The target was the putative Se/S carrier protein-like domain-containing protein from Clostridiaceae.

Target sequence: MDFYLLVFKNTTDALVGEEDLKKHEIPHAVYPTPPQIIGSCGISMRFTETELPKVEERLEDGLMYKALYKLSKISIMKIKENEAS

Starting binder, a nanobody numbered sequentially along its chain: QVQLVESGGGLVQPGGSLRLSCAASGFASQGLDILAMGWFRQAPGQGLEAVAAIHSDYGSTYYADSVKGRFTISRDNSKNTLYLQMNSLRAEDTAVYYCAAFGEDLDDPGNGLDYWGQGTLVTVSS

Structure prediction before any mutation:
Amino acid sequence: MDFYLLVFKNTTDALVGEEDLKKHEIPHAVYPTPPQIIGSCGISMRFTETELPKVEERLEDGLMYKALYKLSKISIMKIKENEAS
Amino acid sequence: QVQLVESGGGLVQPGGSLRLSCAASGFASQGLDILAMGWFRQAPGQGLEAVAAIHSDYGSTYYADSVKGRFTISRDNSKNTLYLQMNSLRAEDTAVYYCAAFGEDLDDPGNGLDYWGQGTLVTVSS
């Protein structure tokens, strides 16, 4: 139903991001980036609301990403954008 | 059990065509809904690249810039089969191509799962 996507600018960032989520034992899955989200590498990390606080901690700790989105069946909503991008 | 079975890879000359197929099974019997399917590739010594993907919403497809206009992704929902038509092949398209399906547990919506095939080798060489 509803879920969150951590979206990356390039493949290197996506792979580093996945390794970071694994290292911190944050449940996630690979997900293809929706085409409506332009300027991204096509590989995203999907997780539920339960993991959102932990993921946000990783972002504040410096994990490189492009943006964080909330997806539903009918909408794609940007929650947060990386200012350093 | 969830299964993804790729077929259609092989050796082809530059400018040639191949059609990859991926049969997906076991998702409904495992209580999983398929939200997207896609093709990914990995060339020797390189990282994984998303080639093309199709999402459950109407007509939503992704293509990597390197394949736009040459590759076409399609899905037969009645057979849970994903296709990749690859035209005007180039040497740089040489890679192992993976089919992937991205689902969620119907009993725990939002909990995402990704499933991968074992890959099919595409070699584009004179």

Every structure and outcome here came from computation, and none was measured in an experiment.

## Design 1: Tyr62 to Ile

Changing the binder's Tyr62 to Ile seemed to diminish predicted affinity. In CDR2, the second of the nanobody's three binding loops, the tyrosine had rested against target Pro35 and Gly42. The variant could not be placed reliably on the target. Proline and glycine offer shallow surfaces, which a flat ring may cover better than a branched side chain. The starting binder remained the parent sequence.

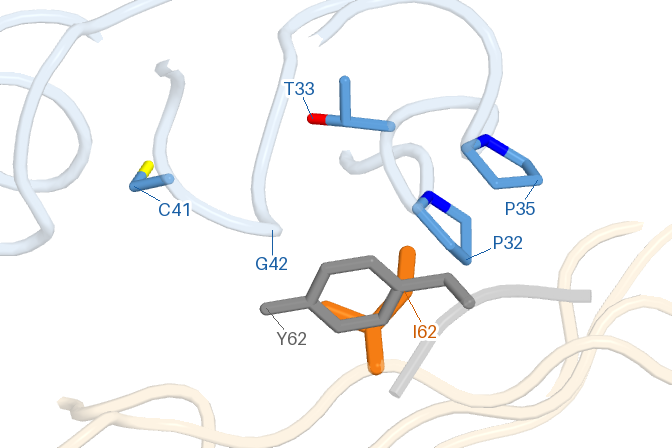
Binder Tyr62 to Ile near target Pro35, Cys41 and Gly42, with the old side chain gray, the new one orange and target residues blue. Here and below, any dashes link polar atoms that lie close in one sampled model; the discussion ignores those that don't recur across predictions.

## Design 2: Phe102 to Ile

The predicted verdict on Phe102 to Ile, in the binder's CDR3, was reduced binding. Phenylalanine had lain across target Val30, Tyr31 and Pro32, part of a strand, whereas the variant's binding geometry was uncertain. Isoleucine is also hydrophobic, so the ring's breadth and reach probably mattered. Phe102 was kept.

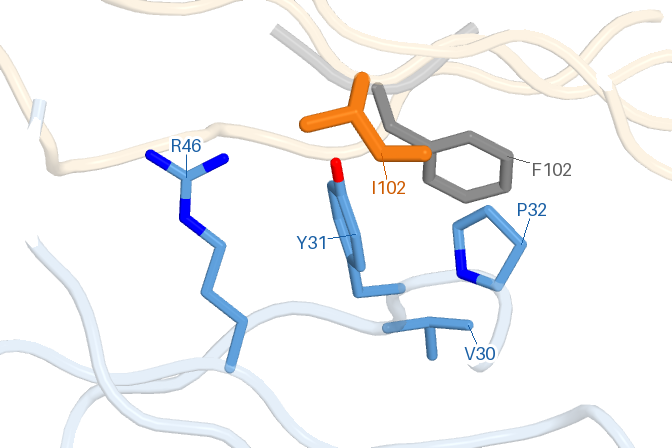
Binder Phe102 to Ile, overlaid on the parent's pose, beside target Val30, Tyr31 and Pro32.

## Design 3: Asn111 to Asp

The Asn111 to Asp variant was scored as detrimental to predicted binding. This CDR3 asparagine had only grazed target Arg46 and Thr48, and no dependable arrangement emerged with aspartate. An acid near an arginine can look attractive, but proximity does not guarantee a salt bridge. The contacts left the loss unexplained, and Asn111 stayed.

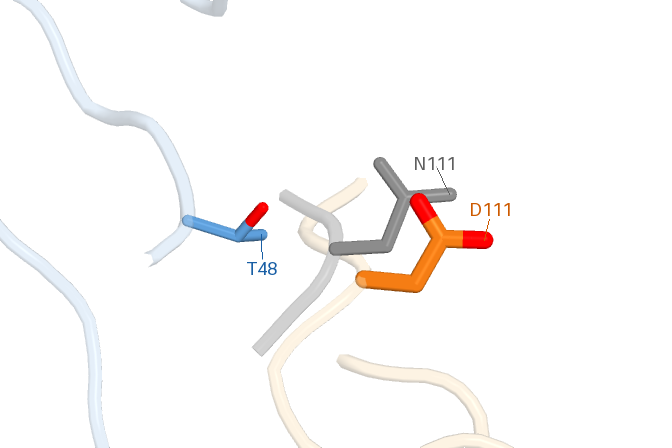
Binder Asn111 to Asp, with target Thr48.

## Design 4: Asp114 to Leu

Computed against the parent sequence, Asp114 to Leu was negative for binding. The CDR3 aspartate had touched target Ala29 and Val30 and hydrogen-bonded to the Val30 backbone. The leucine variant's placement was unresolved. An exposed backbone may favor a polar neighbor even where the surrounding side chains are nonpolar. The change was dropped.

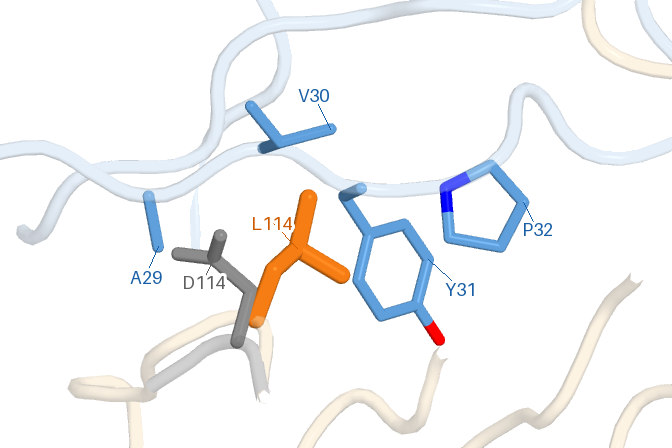
Binder Asp114 to Leu, overlaid on the parent's pose, beside target Ala29 and Val30.

## Design 5: Tyr62 to Leu

Tyr62 to Leu appeared to lower the binder's modelled affinity. The complex was too uncertain to show whether leucine took over the ring's contacts with target Pro35 and Gly42. Two differently branched aliphatic residues had now fared worse here, suggesting a preference for tyrosine's ring, its hydroxyl or both. Tyr62 was retained.

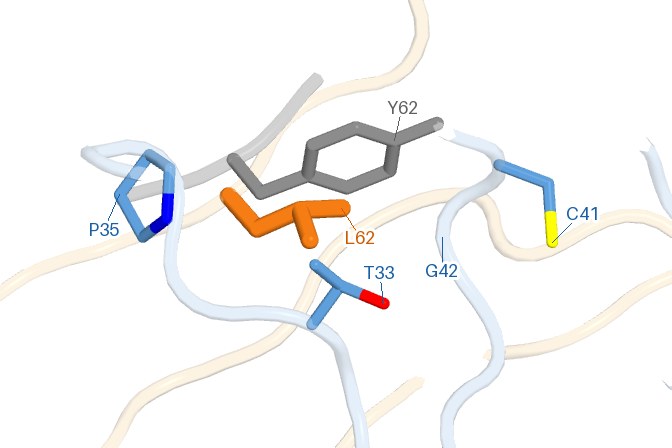
Binder Tyr62 to Leu near target Pro35, Cys41 and Gly42.

## Design 6: Thr61 to Asn

For Thr61 to Asn, in CDR2, the computed verdict was improved binding. Both residues merely brushed target Pro35. The difference appeared at binder Tyr58, which gained packing and a backbone hydrogen bond with target Gln36. Asparagine lacks threonine's branch next to the backbone and may have let the loop settle differently. This design became the parent sequence.

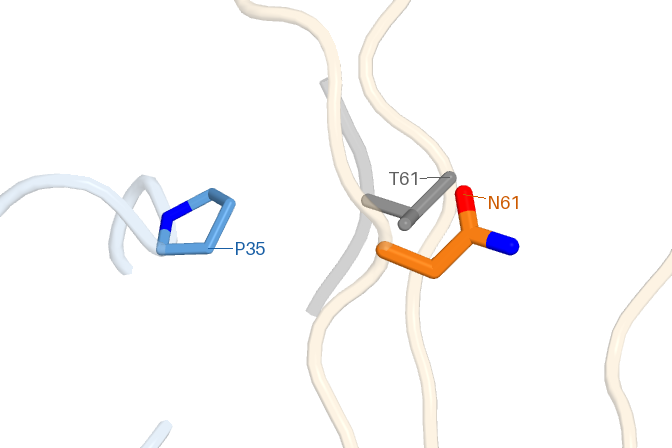
Binder Thr61 to Asn beside target Pro35.

## Design 7: Leu35 to Phe

Scoring marked Leu35 to Phe as detrimental to expected binding. The CDR1 leucine had leaned on target Tyr31. Two aromatic rings can pack well together, but this variant gave no trustworthy structure in which to look for such a pairing, so the cause of the loss was unclear. Leu35 stayed.

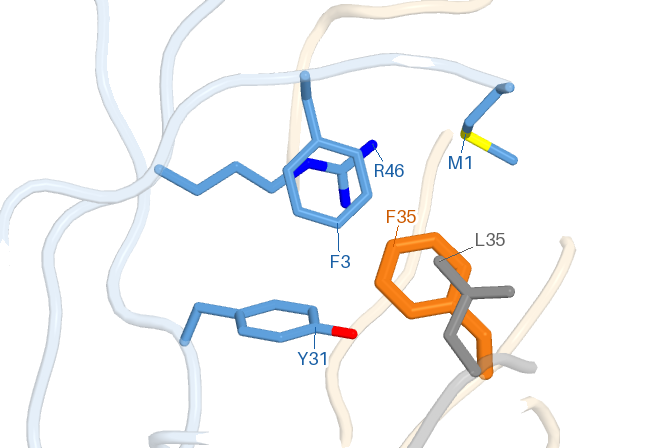
Binder Leu35 to Phe among target Phe3, Tyr31 and Arg46.

## Design 8: Glu104 to Ile

Relative to the parent sequence, Glu104 to Ile came out negative for computed binding. The CDR3 glutamate had formed a salt bridge with target Arg46. The variant's position was uncertain, but an uncharged isoleucine cannot make that pairing in any position, which plausibly accounted for the decline. Glutamate was kept.

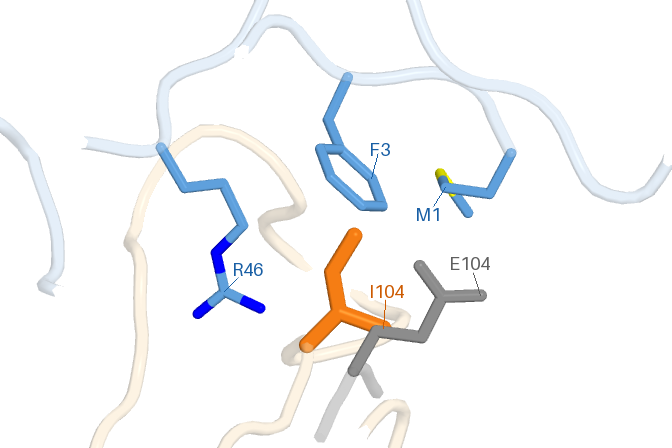
Binder Glu104 to Ile near target Met1, Phe3 and Arg46.

## Design 9: Asp114 to Tyr

Asp114 to Tyr seemed to diminish predicted affinity sharply. In the current parent sequence, the aspartate only skimmed target Ala29 and Val30, and with tyrosine no reliable complex emerged. A large ring may have been hard to fit beside the target strand, since light contact need not mean spare room. The change was discarded.

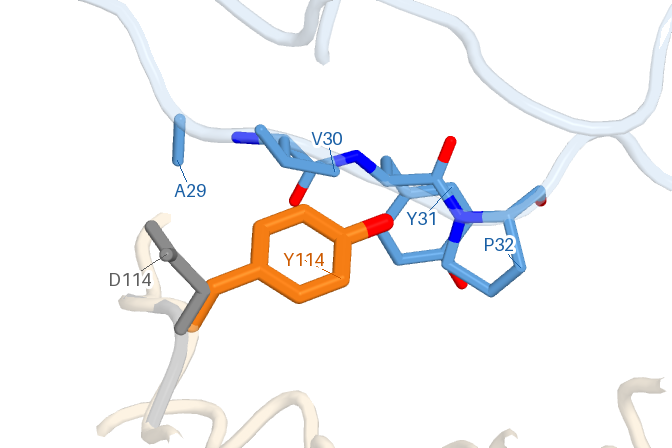
Binder Asp114 to Tyr, overlaid on the parent's pose, along target Ala29 through Pro32.

## Design 10: Glu104 to Trp

The modelled verdict on the binder's Glu104 to Trp was reduced binding. The charge that had paired with target Arg46 was again removed, and the new contacts could not be established. Tryptophan can stack against arginine, but its result and isoleucine's both pointed to a preference for the salt bridge. Glu104 remained.

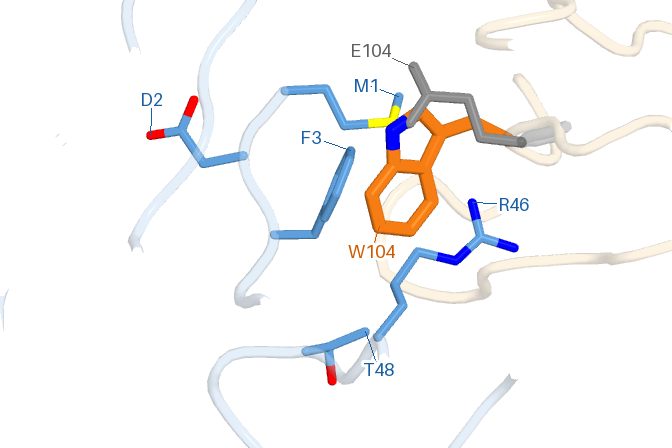
Binder Glu104 to Trp among target Met1, Phe3, Arg46 and Thr48.

## Design 11: Asp114 to Gly

The binder's Asp114 to Gly variant scored as detrimental in the predictions. Aspartate's light contact with target Ala29 and Val30 gave way to an ill-defined complex. Glycine has no side chain, so crowding could not explain every loss here. Removing the polar group or loosening the loop might have contributed. The parent sequence stood.

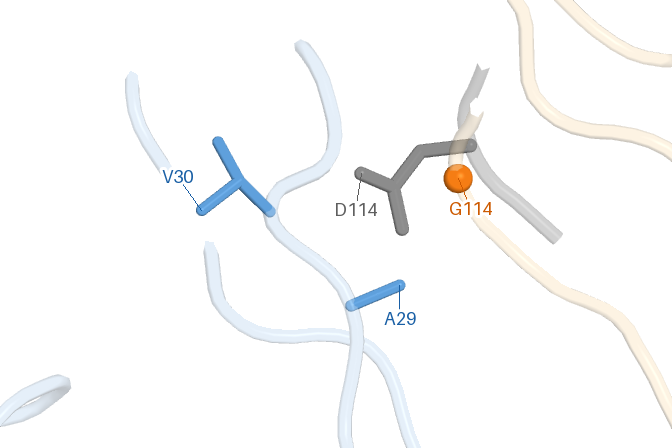
Binder Asp114 to Gly beside target Ala29 and Val30.

## Design 12: Asp114 to Pro

Compared with the parent sequence, Asp114 to Pro was computed to be negative for binding. It was unclear whether proline stayed near target Ala29 and Val30 as aspartate had. Aliphatic, aromatic, flexible and rigid replacements had all done worse, and their shared lack of a carboxylate was the simplest inferred cause. The binder kept Asp114.

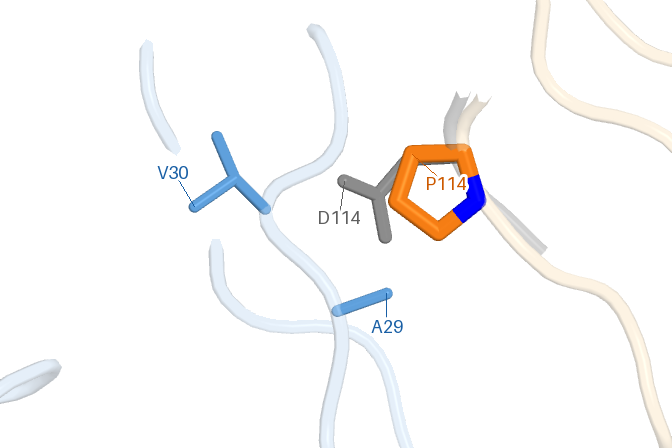
Binder Asp114 to Pro beside target Ala29 and Val30.

## Design 13: Gly112 to Glu

Gly112 to Glu, in CDR3, appeared to weaken predicted affinity. Glycine had scarcely met target Ala29 and Arg46, while glutamate packed against target Arg46, Phe47 and Thr48. Binder Ala36 and His55 also gained contact with target Tyr31, and binder Leu48 with target Ile43.

However, the salt bridge from binder Glu104 to target Arg46 disappeared. The new acid may have disturbed that pairing at a cost the extra packing could not repay. Gly112 was retained.

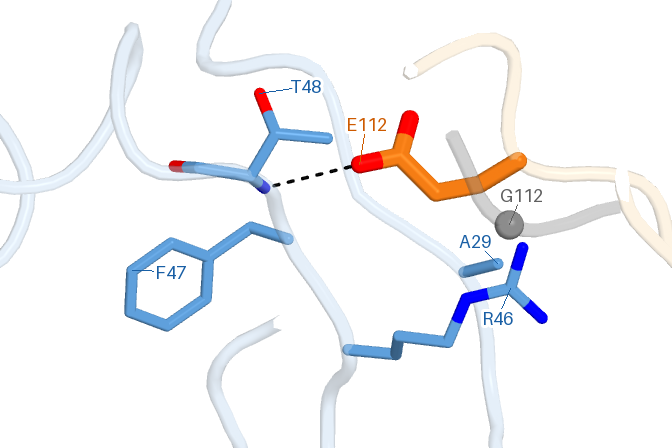
Binder Gly112 to Glu with target Ala29, Arg46, Phe47 and Thr48.

## Design 14: Ala36 to Val

The verdict on Ala36 to Val was greatly reduced predicted binding. The CDR1 alanine had sat against target Pro32, and the valine variant had no convincing placement. Valine adds just two methyl groups, so such a large penalty suggested a close fit with little room to spare. Alanine stayed.

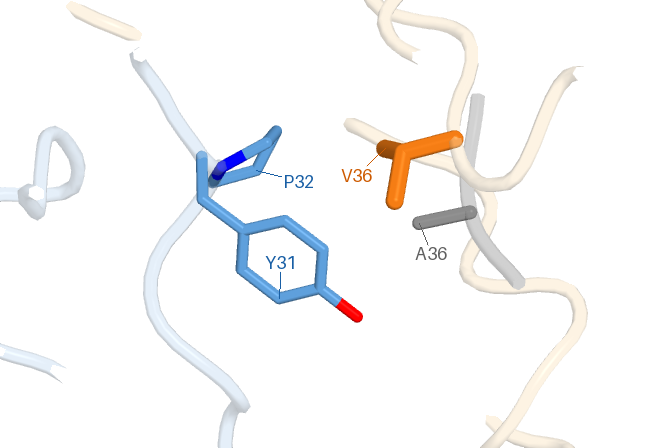
Binder Ala36 to Val beside target Tyr31 and Pro32.

## Design 15: Gly110 to Asp

Once scored, Gly110 to Asp looked inconsequential for modelled binding. The backbone of this CDR3 glycine had hydrogen-bonded to target Arg46, whereas aspartate made only glancing contact with target Met1, Asp2 and Thr48. The contacts did not reveal why losing the bond cost so little. The change was not carried forward.

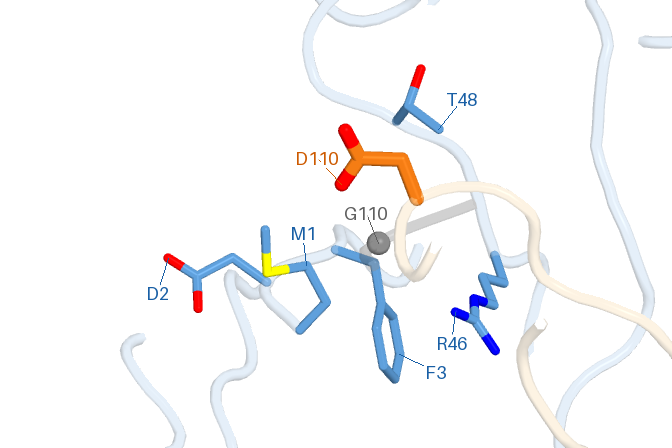
Binder Gly110 to Asp near target Met1, Asp2, Arg46 and Thr48.

## Design 16: Gly59 to Asp

Computed against the parent sequence, Gly59 to Asp was strongly positive for binding. Neither residue at this CDR2 position kept up any contact with the target. Elsewhere, binder His55 gained packing with target Tyr31, binder Tyr58 with target Pro35, and binder Asp114 regained its hydrogen bond to the target's Val30 backbone. Binder Tyr58 gave up hydrogen bonds to target Gln36 and the backbone of target Ser72.

Aspartate allows fewer backbone shapes than glycine, so it may have steadied the loop in a useful conformation. This design, carrying Asp59 and Asn61, became the parent sequence.

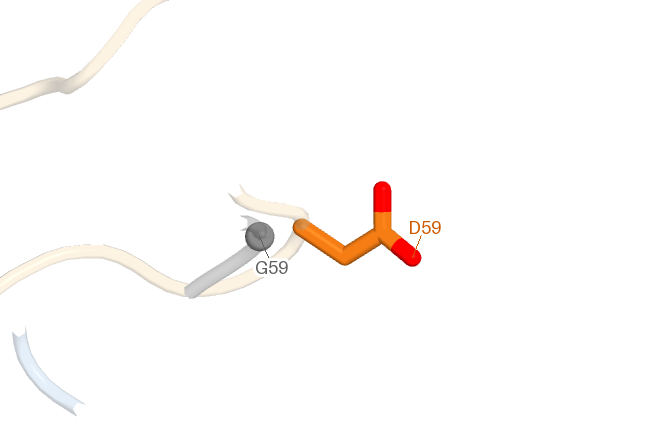
Binder Gly59 to Asp, with no target residue near enough to draw.

## Design 17: Gly103 to Ala

Gly103 to Ala seemed to enhance predicted affinity. The CDR3 glycine had grazed target Arg46, and alanine made no lasting target contact, so direct packing did not explain the gain. Lying between binder Phe102 and Glu104, alanine may have restrained the backbone that presented both side chains. Ala103 joined the parent sequence.

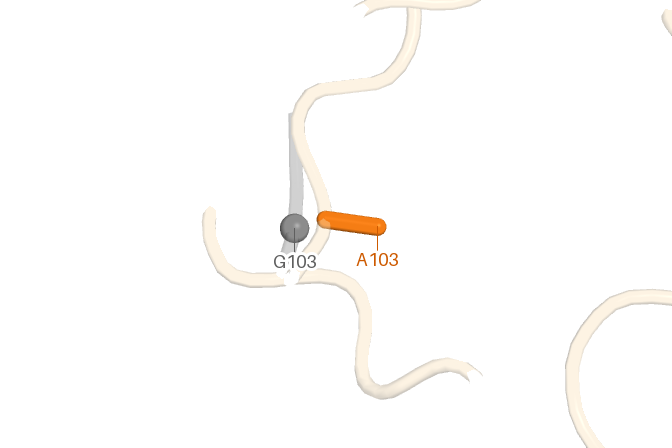
Binder Gly103 to Ala, with no target residue within drawing range.

## Design 18: Leu35 to Tyr

The computed verdict on the binder's Leu35 to Tyr was essentially unchanged binding. Both side chains lay against target Tyr31. Hydrogen bonds appeared from binder Tyr58 to target Tyr31, from binder Tyr62 to the target's Gly42 backbone, and from the binder's Asn111 backbone to target Arg46. Meanwhile, binder Ala36 and Ala53 lost their packing with target Pro32, as did binder Tyr58 with target Ile76.

These gains and losses may have cancelled. Phenylalanine had fared worse here, but in a different parent sequence, so the hydroxyl could not be credited with the difference. Leu35 was kept.

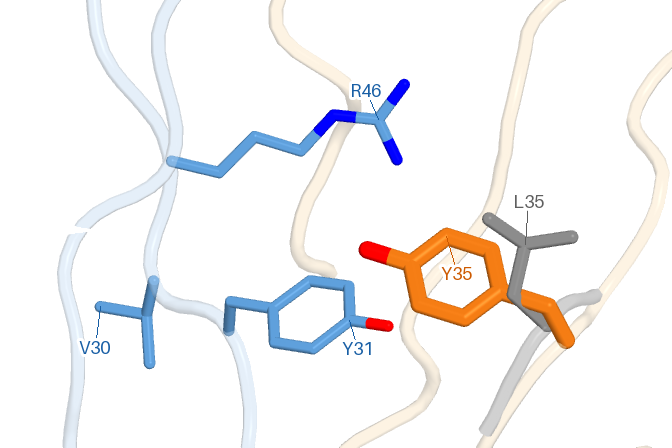
Binder Leu35 to Tyr near target Val30, Tyr31 and Arg46.

## Design 19: Gly110 to Ser

The binder's Gly110 to Ser variant was scored as detrimental to predicted binding. Glycine's backbone hydrogen bond to target Arg46 gave way to faint contact with target Arg46 and Thr48, and binder Tyr62 stopped packing against target Cys41. Aspartate had lost the same bond without a clear penalty, so the shift at binder Tyr62 or the different parent sequence may have mattered. Gly110 stayed.

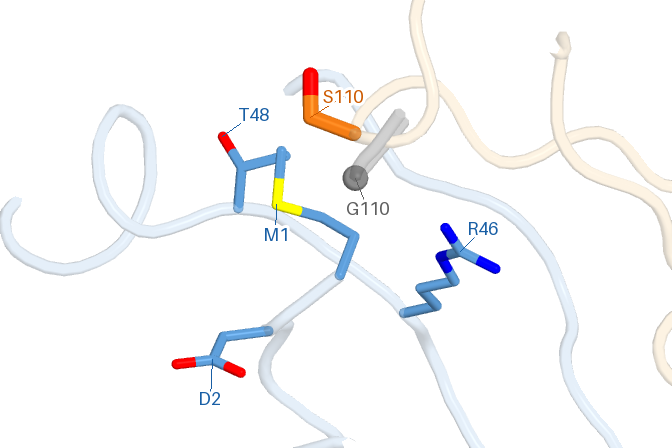
Binder Gly110 to Ser near target Met1, Asp2, Arg46 and Thr48.

## The final design and the target's preferences

The best design overall was design 17, which combined Gly59 to Asp, Thr61 to Asn and Gly103 to Ala. Its predicted binding was far better than that of the starting binder, and its interface was modelled with confidence.

Final sequence: QVQLVESGGGLVQPGGSLRLSCAASGFASQGLDILAMGWFRQAPGQGLEAVAAIHSDYDSNYYADSVKGRFTISRDNSKNTLYLQMNSLRAEDTAVYYCAAFAEDLDDPGNGLDYWGQGTLVTVSS

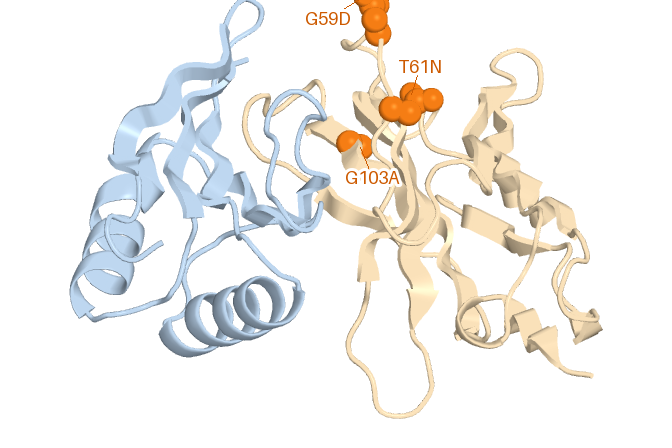
The whole final complex, with the target pale blue, the binder pale orange and side chains that differ from the start as orange spheres.

The predictions favored a close, largely nonpolar fit over the target strand from Val30 to Pro32. The binder's aromatic Phe102 spanned that stretch, supported by binder Trp116 on target Val30, binder Leu35 and His55 on target Tyr31, and the binder's small Ala36 and Ala53 on target Pro32. Tyrosines covered the adjoining loops: binder Tyr58 lay over target Pro34 to Gln36, and binder Tyr62 over target Cys41 and Gly42. The binder's framework residues Phe40 and Ala50 met target Ile43. Of these binder positions, only 35, 36, 62 and 102 were varied.

Around that patch, the predictions favored binder Glu104 paired with target Arg46, binder Asp114 bonded to the target's Val30 backbone, and glycine at binder position 110, where aspartate was also tolerated. They preferred binder Asp59, Asn61 and Ala103 too, which had little or no target contact and probably acted through loop shape.

In the binder, the predictions argued against trading the rings at 62 or 102 for aliphatic side chains, removing the acids at 104 or 114, adding acids at 111 or 112, and placing phenylalanine at 35 or serine at 110. The changes most strongly disfavored were valine at 36 and tyrosine at 114, both of which added bulk beside the target strand.